# Reading a nanobody interface, substitution by substitution

The target is a bacterial repeat domain-containing protein, or possibly one domain of it, from a Verrucomicrobiota bacterium: MSHGTGGTVTPASGWKNSGTAVSISATPTSNTSVSYSFSGWAGTGTGSYSGTNNPASVTMNGPISENAAFTQSPVQVTVQTNPANRSFTVDGTSYTATQTFSWQPGSSHTIATTSPQSGDTGVRYVWSNWSGGGAISHTVAPTTNKTYTANFTTQYYLTMSAGTGGKVTPSSGWKSSGAAVSISATPAIGYTFTGWTGSGTASYTGSTNPISIMMGGPITETAAFTH

The starting binder is a 121-residue nanobody: QVQLVETGGGSVQAGDSLTLSCAASERLFRNFMLGWYRQVPGKEREPVAALVRGDDTSNYADSVEGRFTISRDNAKNTMYLRMSSLKPEDTAVYYCAAFRLGLGGAGRGYWGQGTQVTVSS

Predicted starting complex, target first:
């Protein structure tokens, strides 16, 4: 007994008494990655079976060879983003929510996204990778169940302002989510730094200079000076 | 009752590893940015590592990148800091902190009591 790709057969090859009726059965592979169905037996030898019965009976009146064939079911493919709800395309159609497709095994499909994508004010998403590799737009042809995730880095805008009498560093700009950013105020001649006023997640309000802040969202920091 | 509780501090030798834990209330764990700060005696607290809620993106201070790993266990409402290849310069009191997410929140944070880490040469 033998089998094609996609399952197992019972009994194993071996010697049997002449005239014996032997039950043969095929078990398709079915798991989280692939699913097969039994397609049929192809038999040779006196008493062999060819057809779709499973189990089937063969009568051992000489050497018998039986081969089980299996057919793969459509693959289940999930396409999504992390963070969720970013824009992507599958075969040119745009989505923002996680999508599940049933594709012919090995069929070619295009997955793509764009970068950067705007979020709320002061928030943007920069594409880093697809979970399976490949360019921001590329083709895939899965033969097993797959999930393709477009991974994005979240960035927050840091707004830096100086009141009269000094300068601040860094200049305003986009920073990676969670980044530690050192902010510094430099008084002009005749001025003294008096403090920072901050808004946003993990912003700083106080008189320490320089100070490191952690980007927990869009942040505004304003330095004040007094003559 | 909102609490952040650090555990796992101690004395180790240079090159050793140590893992800190931060137990947080479910509300802080679900709705806040979580991070680790440290304070060297005589200096201000400085950020060490962060997990920004929602995508669990991790970020690290340059001085610890490649040596420290931040992670979380959502089932236990616990954040971790795995510190490897420790140096005497890593000696500090380590704090976990939680900051409200969103543009409309004050910059006010919640802080743990701190745990001492001492690295001998």
């Amino acid at each position: 007994m033998s089998h094609g790709t996609g399952g197992t057969v019972t009994p194993a090859s071996g010697w049997k008494n002449s005239g014996t009726a032997v039950s043969i059965s095929a078990t398709p592979t079915s798991n989280t990655s692939v699913s097969y169905s039994f397609s049929g037996w192809a038999g040779t030898g006196t008493g062999s079976y060819s057809g779709t019965n499973n189990p089937a009976s063969v009568t051992m009146n000489g050497p018998i060879s039986e081969n089980a064939a299996f057919t793969q079911s459509p693959v289940q493919v999930t396409v999504q983003t992390n963070p969720a709800n970013r824009s992507f395309t599958v075969d040119g159609t745009s989505y923002t929510a996680t999508q599940t497709f049933s594709w012919q095994p090995g069929s070619s499909h295009t997955i793509a996204t764009t970068s950067p994508q705007s979020g709320d004010t002061g928030v943007r998403y920069v594409w880093s990778n697809w979970s399976g590799g490949g360019a921001i737009s590329h083709t895939v042809a899965p033969t097993t169940n797959k999930t393709y995730t477009a991974n994005f880095t979240t960035q927050y805008y840091l707004t830096m302002s100086a009141g009269t009498g000094g300068k601040v560093t860094p200049s305003s700009g986009w920073k990676s989510s969670g980044a530690a950013v050192s902010i510094s105020a430099t008084p002009a001649i005749g001025y003294t730094f008096t403090g920072w006023t901050g808004s946003g997640t993990a912003s700083y309000t106080g008189s320490t200079n320089p100070i490191s802040i952690m980007m927990g969202g869009p942040i505004t920091e304003t330095a004040a000076f007094t003559h | 009752q909102v609490q952040l509780v650090e555990t796992g501090g101690g004395s180790v030798q240079a090159g050793d590893s140590l893992t800190l834990s931060c137990a947080a209330s479910e509300r802080l764990f679900r709705n806040f940015m979580l991070g680790w700060y440290r304070q060297v005696p005589g200096k201000e607290r400085e950020p060490v590592a962060a997990l920004v809620r929602g995508d669990d993106t991790s970020n690290y201070a340059d001085s610890v990148e490649g040596r420290f790993t931040i992670s979380r266990d959502n089932a236990k409402n616990t954040m971790y800091l795995r510190m490897s290849s420790l140096k005497p310069e890593d000696t500090a009191v380590y704090y976990c902190a939680a900051f409200r997410l969103g543009l409309g929140g004050a910059g006010r944070g919640y802080w743990g009591q701190g745990t001492q880490v001492t690295v001998s040469s």

Residues are numbered sequentially along each chain, not by an antibody scheme. All structures and binding outcomes here are computational predictions, not assay results.

## The site

The nanobody initially covers a patch of strands and adjoining loops. Its M33, Y37, P47 and A50 gather around target M214, while N59 of CDR2 hydrogen-bonds to the backbone of target S177. In CDR3, F99 rests against the target loop carrying T201 and A202, and the backbones of R100 and G102 hydrogen-bond to target T201.

Each mutant is compared with the parent sequence, meaning the best design so far. Substitutions are always in the binder.

## CDR1 and CDR3

The first mutant combines M to L at position 33 with L to S at position 103. M33 lies against target M214 and G216, while L103 only grazes target P218. Predicted binding is essentially unchanged, and the parent stays. L33 retains the G216 contact, and S103 brushes target D120, V123 and P218. Both substitutions may be tolerated, or their effects may cancel.

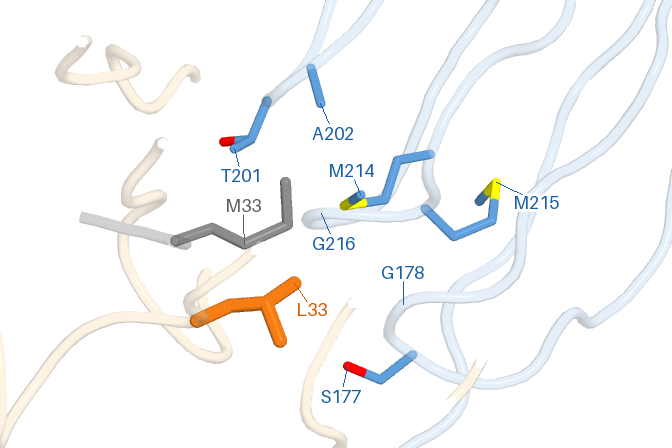
M to L at position 33 near target M214 and G216, with the old side chain gray, the new one orange and target residues blue. Only one of the repeated predictions is pictured each time, with dashes for its possible hydrogen bonds; only those that persist from model to model count as bonds in the text.

Next come A to G at position 106 and G to E at position 107. Both original residues skim target G200, and G107 also approaches target A202 and S203. Computed binding goes down. No reliable pose emerges, so any explanation is tentative: glutamate may be awkward where glycine lets the loop turn, or the new glycine may loosen it.

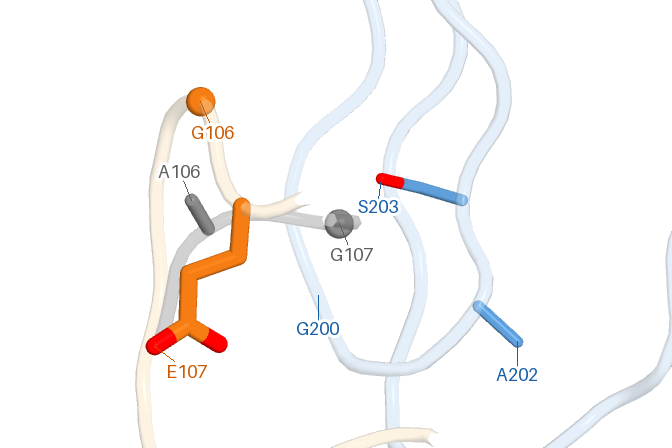
A to G at position 106 and G to E at position 107, overlaid on the earlier pose beside target G200, A202 and S203.

F to D at position 99 replaces the ring that rests on target T201 and A202. The substitution is predicted to be strongly deleterious, and the mutant cannot be placed with confidence. Aspartate probably sacrifices nonpolar packing and puts a charge where it is poorly compensated.

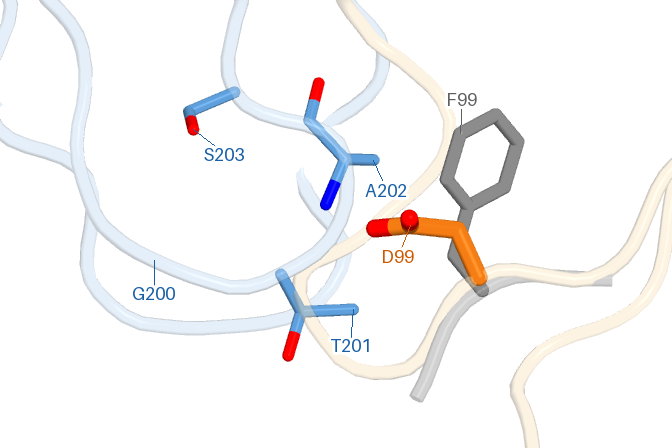
F to D at position 99, overlaid on the earlier pose near target T201 and A202.

Another mutant pairs L to I at position 28 with A to S at position 106. L28 has no consistent target contact, and A106 lightly touches target G200. This is a better predicted binder and becomes the parent sequence. I28 remains out of contact, but S106 makes a backbone-to-backbone hydrogen bond with target A202, and the G107 backbone bonds to target S203. Serine may favor a loop shape that presents these backbone groups, although an indirect contribution from I28 cannot be excluded.

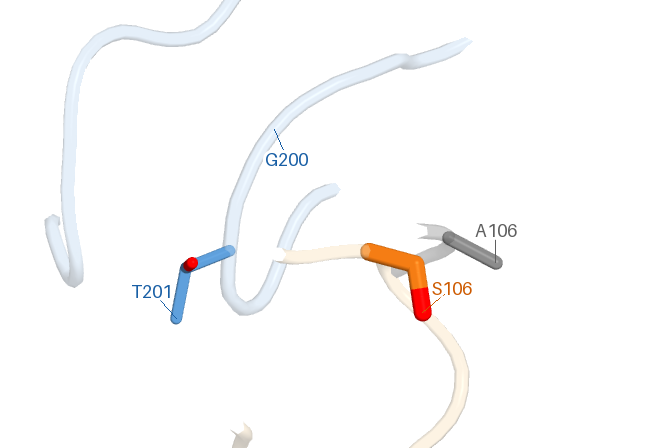
A to S at position 106, with target G200 and T201.

L to V at position 101 is tested with G to L at position 105. Both old residues brush target T201, with L101 also near target G216 and G105 near target G200. Predicted binding is reduced. V101 barely reaches target Y156, and L105 skims G200. The G54 backbone gains a bond to target N82, but binder R100, S106 and G107 lose theirs to the T201 loop, suggesting that CDR3 sits less well.

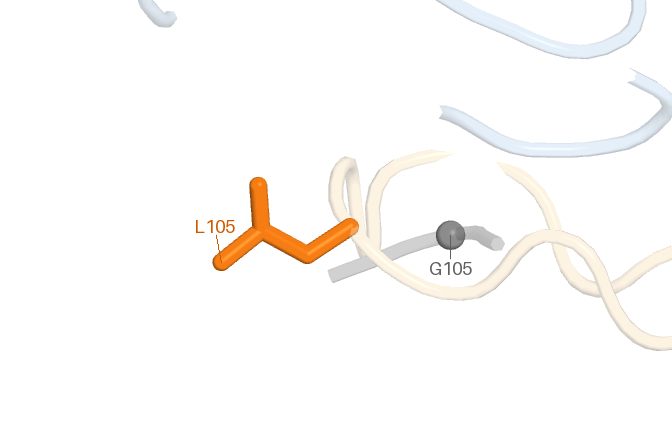
G to L at position 105, with the old binder overlaid on the new pose and no target residue close enough to draw.

M to W at position 33 and F to W at position 99 enlarge side chains that contact target M214 and G216, and target T201 and A202, respectively. Computed binding falls sharply, leaving no trustworthy pose. Crowding is a reasonable guess, though either tryptophan could be responsible.

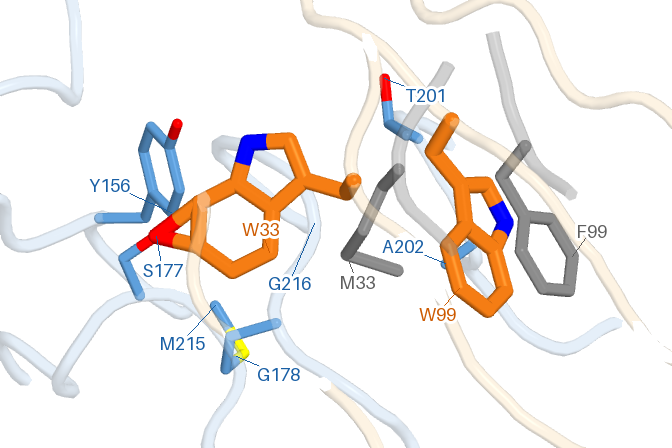
M to W at position 33 and F to W at position 99, near target S177, T201, A202 and G216.

## The middle of CDR3

R to L at position 100 alters a residue that bonds to target T201 through its backbone. This is predicted to diminish binding. L100 keeps that bond, so the contacts leave the result unexplained. Arginine may help by supporting the loop or through its charge.

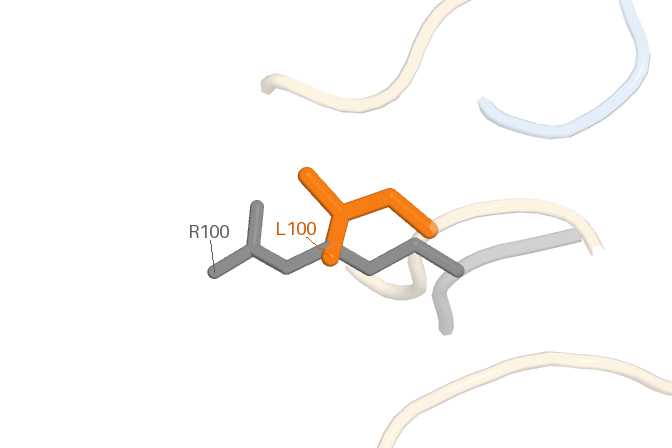
R to L at position 100, with no target residue near enough to draw.

The next pair is G to R at position 102 and G to P at position 107. In this parent, G102 only grazes target T201, while the G107 backbone bonds to target G200 and S203. The mutant is a poorer predicted binder. The R102 backbone bonds to T201, P107 leans on it, and binder M33 gains contact with target M215. However, position 107 loses its bonds, as does S106 with target A202. Proline lacks an amide hydrogen and restricts the backbone, which could explain these losses, but arginine may also contribute.

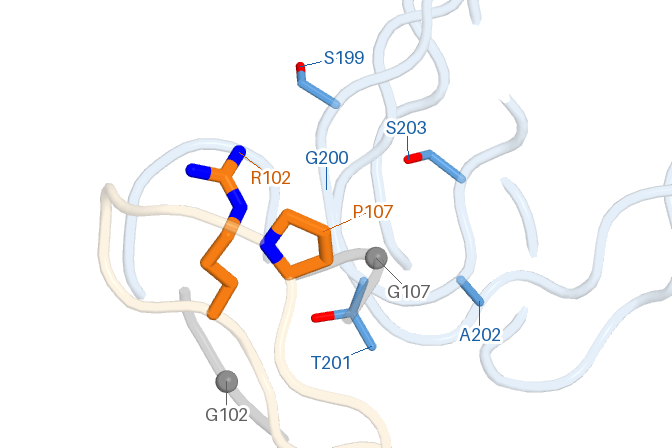
G to R at position 102 and G to P at position 107 beside target S199 to S203, with the old binder overlaid on the new pose.

L to E at position 101 changes a side chain in slight contact with target T201 and G216. Computed binding goes up, and this mutant becomes the parent sequence. E101 hydrogen-bonds to target Y156 and S177 and lies against the tyrosine. The G102 backbone bonds to T201 and G216, and M33 reaches target G178, although G107 loses its bond to target S203. The carboxylate probably suits the nearby hydroxyl groups, which leucine cannot hydrogen-bond with.

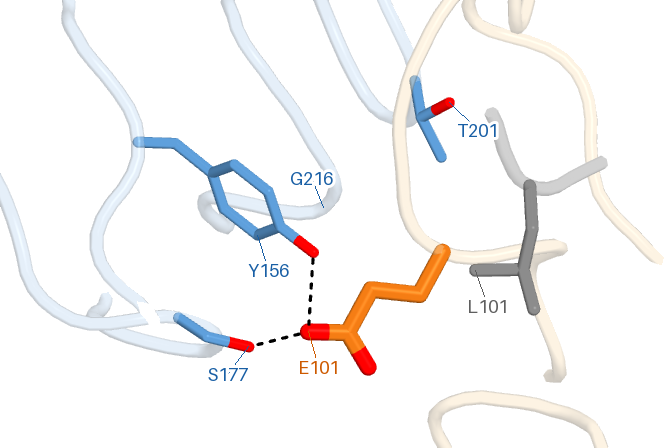
L to E at position 101, among target Y156, S177, T201 and G216.

E to L at position 101 is then combined with G to S at position 105. E101 holds target Y156 and S177, while G105 skims target G200 and T201. The pair is predicted to be deleterious. S105 nestles against G200 with a backbone bond, but L101 merely brushes T201. Bonds from binder G102 to target G216 and binder E44 to target Y204 also disappear. Given the previous mutant, losing glutamate is the likely cost.

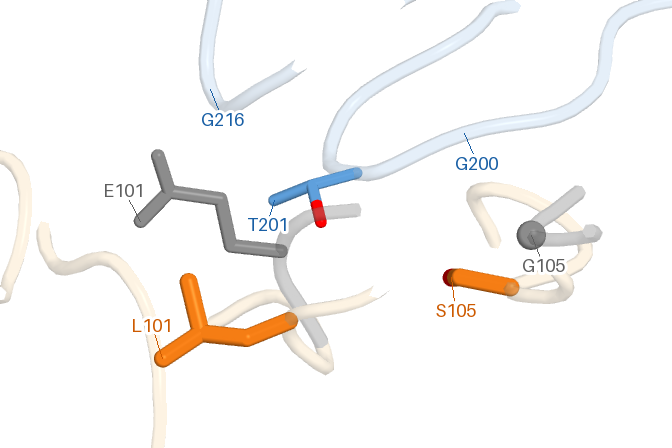
E to L at position 101 and G to S at position 105 near target G200, T201 and G216, with the old binder overlaid on the new pose.

## The strand face and its borders

M to L at position 33 returns, now with G to S at position 54 in CDR2. M33 currently touches target S177, G178, M214 and G216, and the G54 backbone bonds to target N82. Predicted binding is improved, and both substitutions enter the parent sequence. L33 packs against M214, S54 hydrogen-bonds to target T154, and framework E44 gains a bond to target T208. Serine's small polar side chain plausibly suits the threonine, but neither substitution is tested alone.

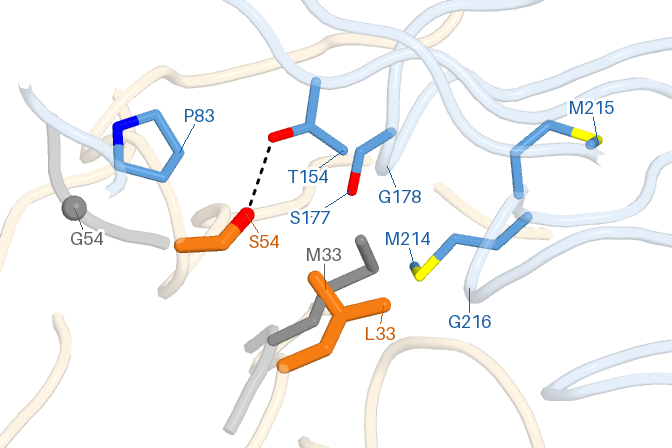
M to L at position 33 and G to S at position 54, with target P83, T154 and M214.

R to S at position 30 accompanies L to S at position 103. R30 makes no lasting target contact, whereas L103 now rests on target D120 and P218. Together they are predicted to diminish binding. S30 stays out of contact, and S103 keeps both neighbors and adds a hydrogen bond to D120. Yet R100 and G102 lose their backbone bonds to target T201. Leucine may help position CDR3 now that it is engaged, though losing R30 could also matter.

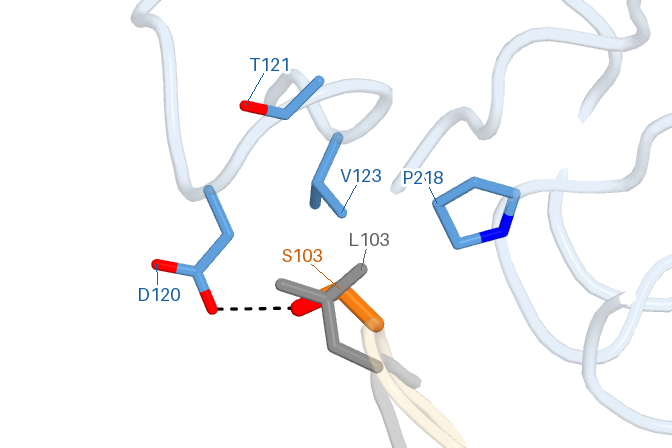
L to S at position 103, with target D120, V123 and P218.

## The glycine-rich stretch of CDR3

G to E at position 105, on its own, replaces a residue that lightly touches target G200 and T201. Computed binding drops. E105 lies against target S199 and binder D55 gains a bond to target T153, but binder E44 loses its hold on target T208 and I211. These distant changes suggest that a side chain here shifts how the nanobody sits.

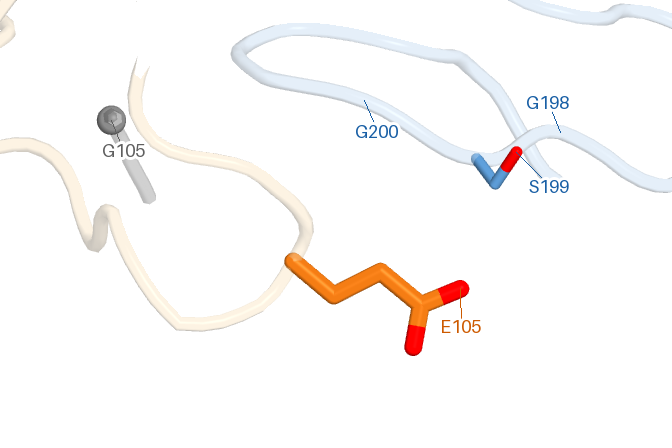
G to E at position 105 beside target G198, S199 and G200, with the old binder overlaid on the new pose.

G to E at position 105 is next joined by G to N at position 107. Both glycines skim the target loop spanning G200 to S203. The result is a poorer predicted binder. E105 finds no stable partner, N107 just reaches target T201, and binder S106 loses its bond to target A202. The turn may need glycine's flexibility.

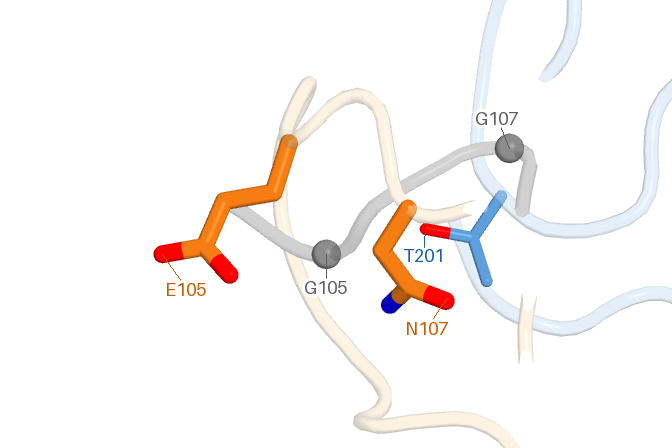
G to E at position 105 and G to N at position 107 near target T201, with the old binder overlaid on the new pose.

L to S at position 103 is also paired with G to E at position 105. L103 contacts target D120 and P218, and G105 grazes target G200 and T201. Predicted binding is reduced. S103 loses steady contact, while the E105 backbone bonds to T201 and binder F99 reaches target M214. R100 and S106 lose their backbone bonds to the target, so the loop seems to trade its grip for a less favorable one.

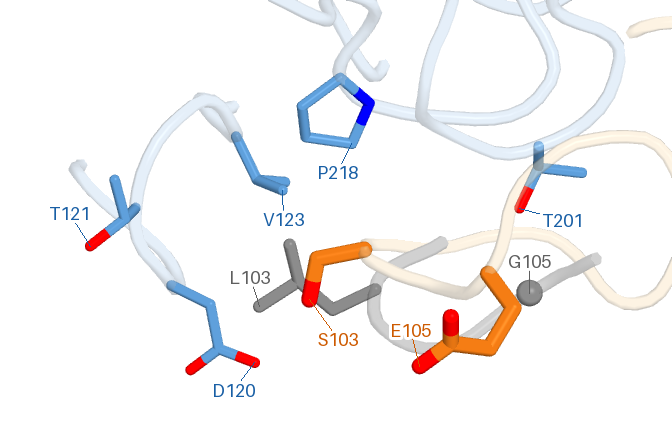
L to S at position 103 and G to E at position 105, with target D120, T201 and P218.

T to I at position 57 comes with G to S at position 104. T57 brushes target T153, and G104 has no regular partner. The combination is predicted to be deleterious. I57 still barely meets T153, S104 skims target G200, and G105 gains a backbone bond there. Meanwhile, G102 and S106 lose their bonds to target T201 and A202, and L103 leaves target P218. This pattern points toward a rearranged CDR3, without clearing I57.

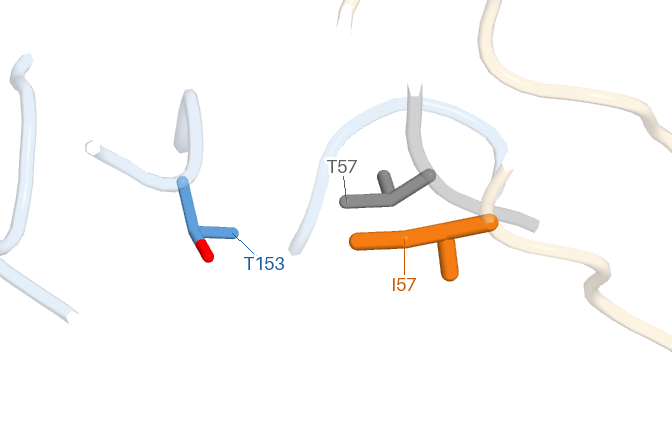
T to I at position 57, next to target T153.

G to S at position 104 is then combined with G to E at position 105. G104 lacks steady contacts, and G105 lightly touches target G200 and T201. Computed binding goes down. E105 remains marginal, while the backbones of S104, L103 and S54 gain bonds to target G200, T201 and N82, respectively. However, G102 loses its bond to T201 and L103 leaves target D120 and P218. New hydrogen bonds apparently do not repay the disturbance to the loop.

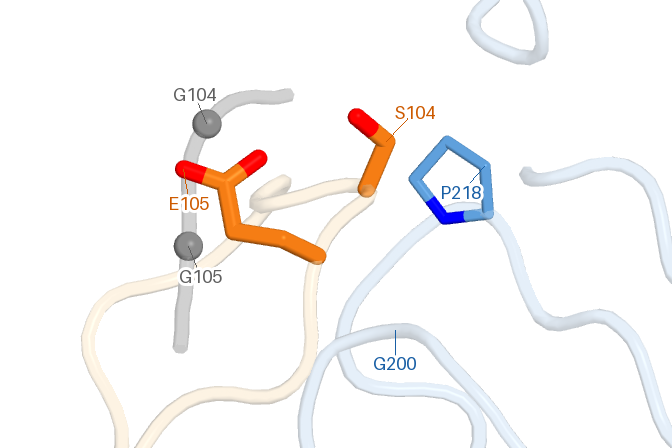
G to S at position 104 and G to E at position 105 near target G200 and P218, with the old binder overlaid on the new pose.

## The whole interface

The best design overall carries I28, L33, S54, E101 and S106: QVQLVETGGGSVQAGDSLTLSCAASERIFRNFLLGWYRQVPGKEREPVAALVRSDDTSNYADSVEGRFTISRDNAKNTMYLRMSSLKPEDTAVYYCAAFREGLGGSGRGYWGQGTQVTVSS

It is a far better predicted binder than the starting nanobody, although confidence in its modelled interface is only moderate.

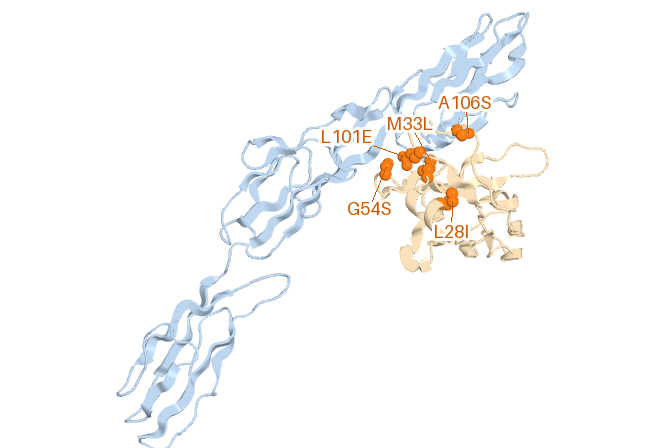
The final complex, with the target pale blue, the binder pale orange and side chains that differ from the start as orange spheres.

The predictions favor nonpolar packing around target M214, supplied by binder L33, Y37, P47 and A50, and phenylalanine at position 99 against target T201 and A202. Around this core they favor well-placed polar groups. The clearest is E101, facing target Y156 and S177. S54 at target T154 and S106 beside target A202 also fit, though each arrives with a second substitution. Binder E44, D55 and N59 add hydrogen bonds but are never varied.

In CDR3, the predictions favor preserving the backbone bonds from R100, G102 and S106, keeping L103 against target D120 and P218, and retaining glycine at positions 102, 104, 105 and 107. Among those glycines, only position 105 is tested alone. They disfavor aspartate at 99, tryptophans at 33 and 99 together, leucine at 100, and substitutions that gain a local contact while unsettling the loop's hold on the target.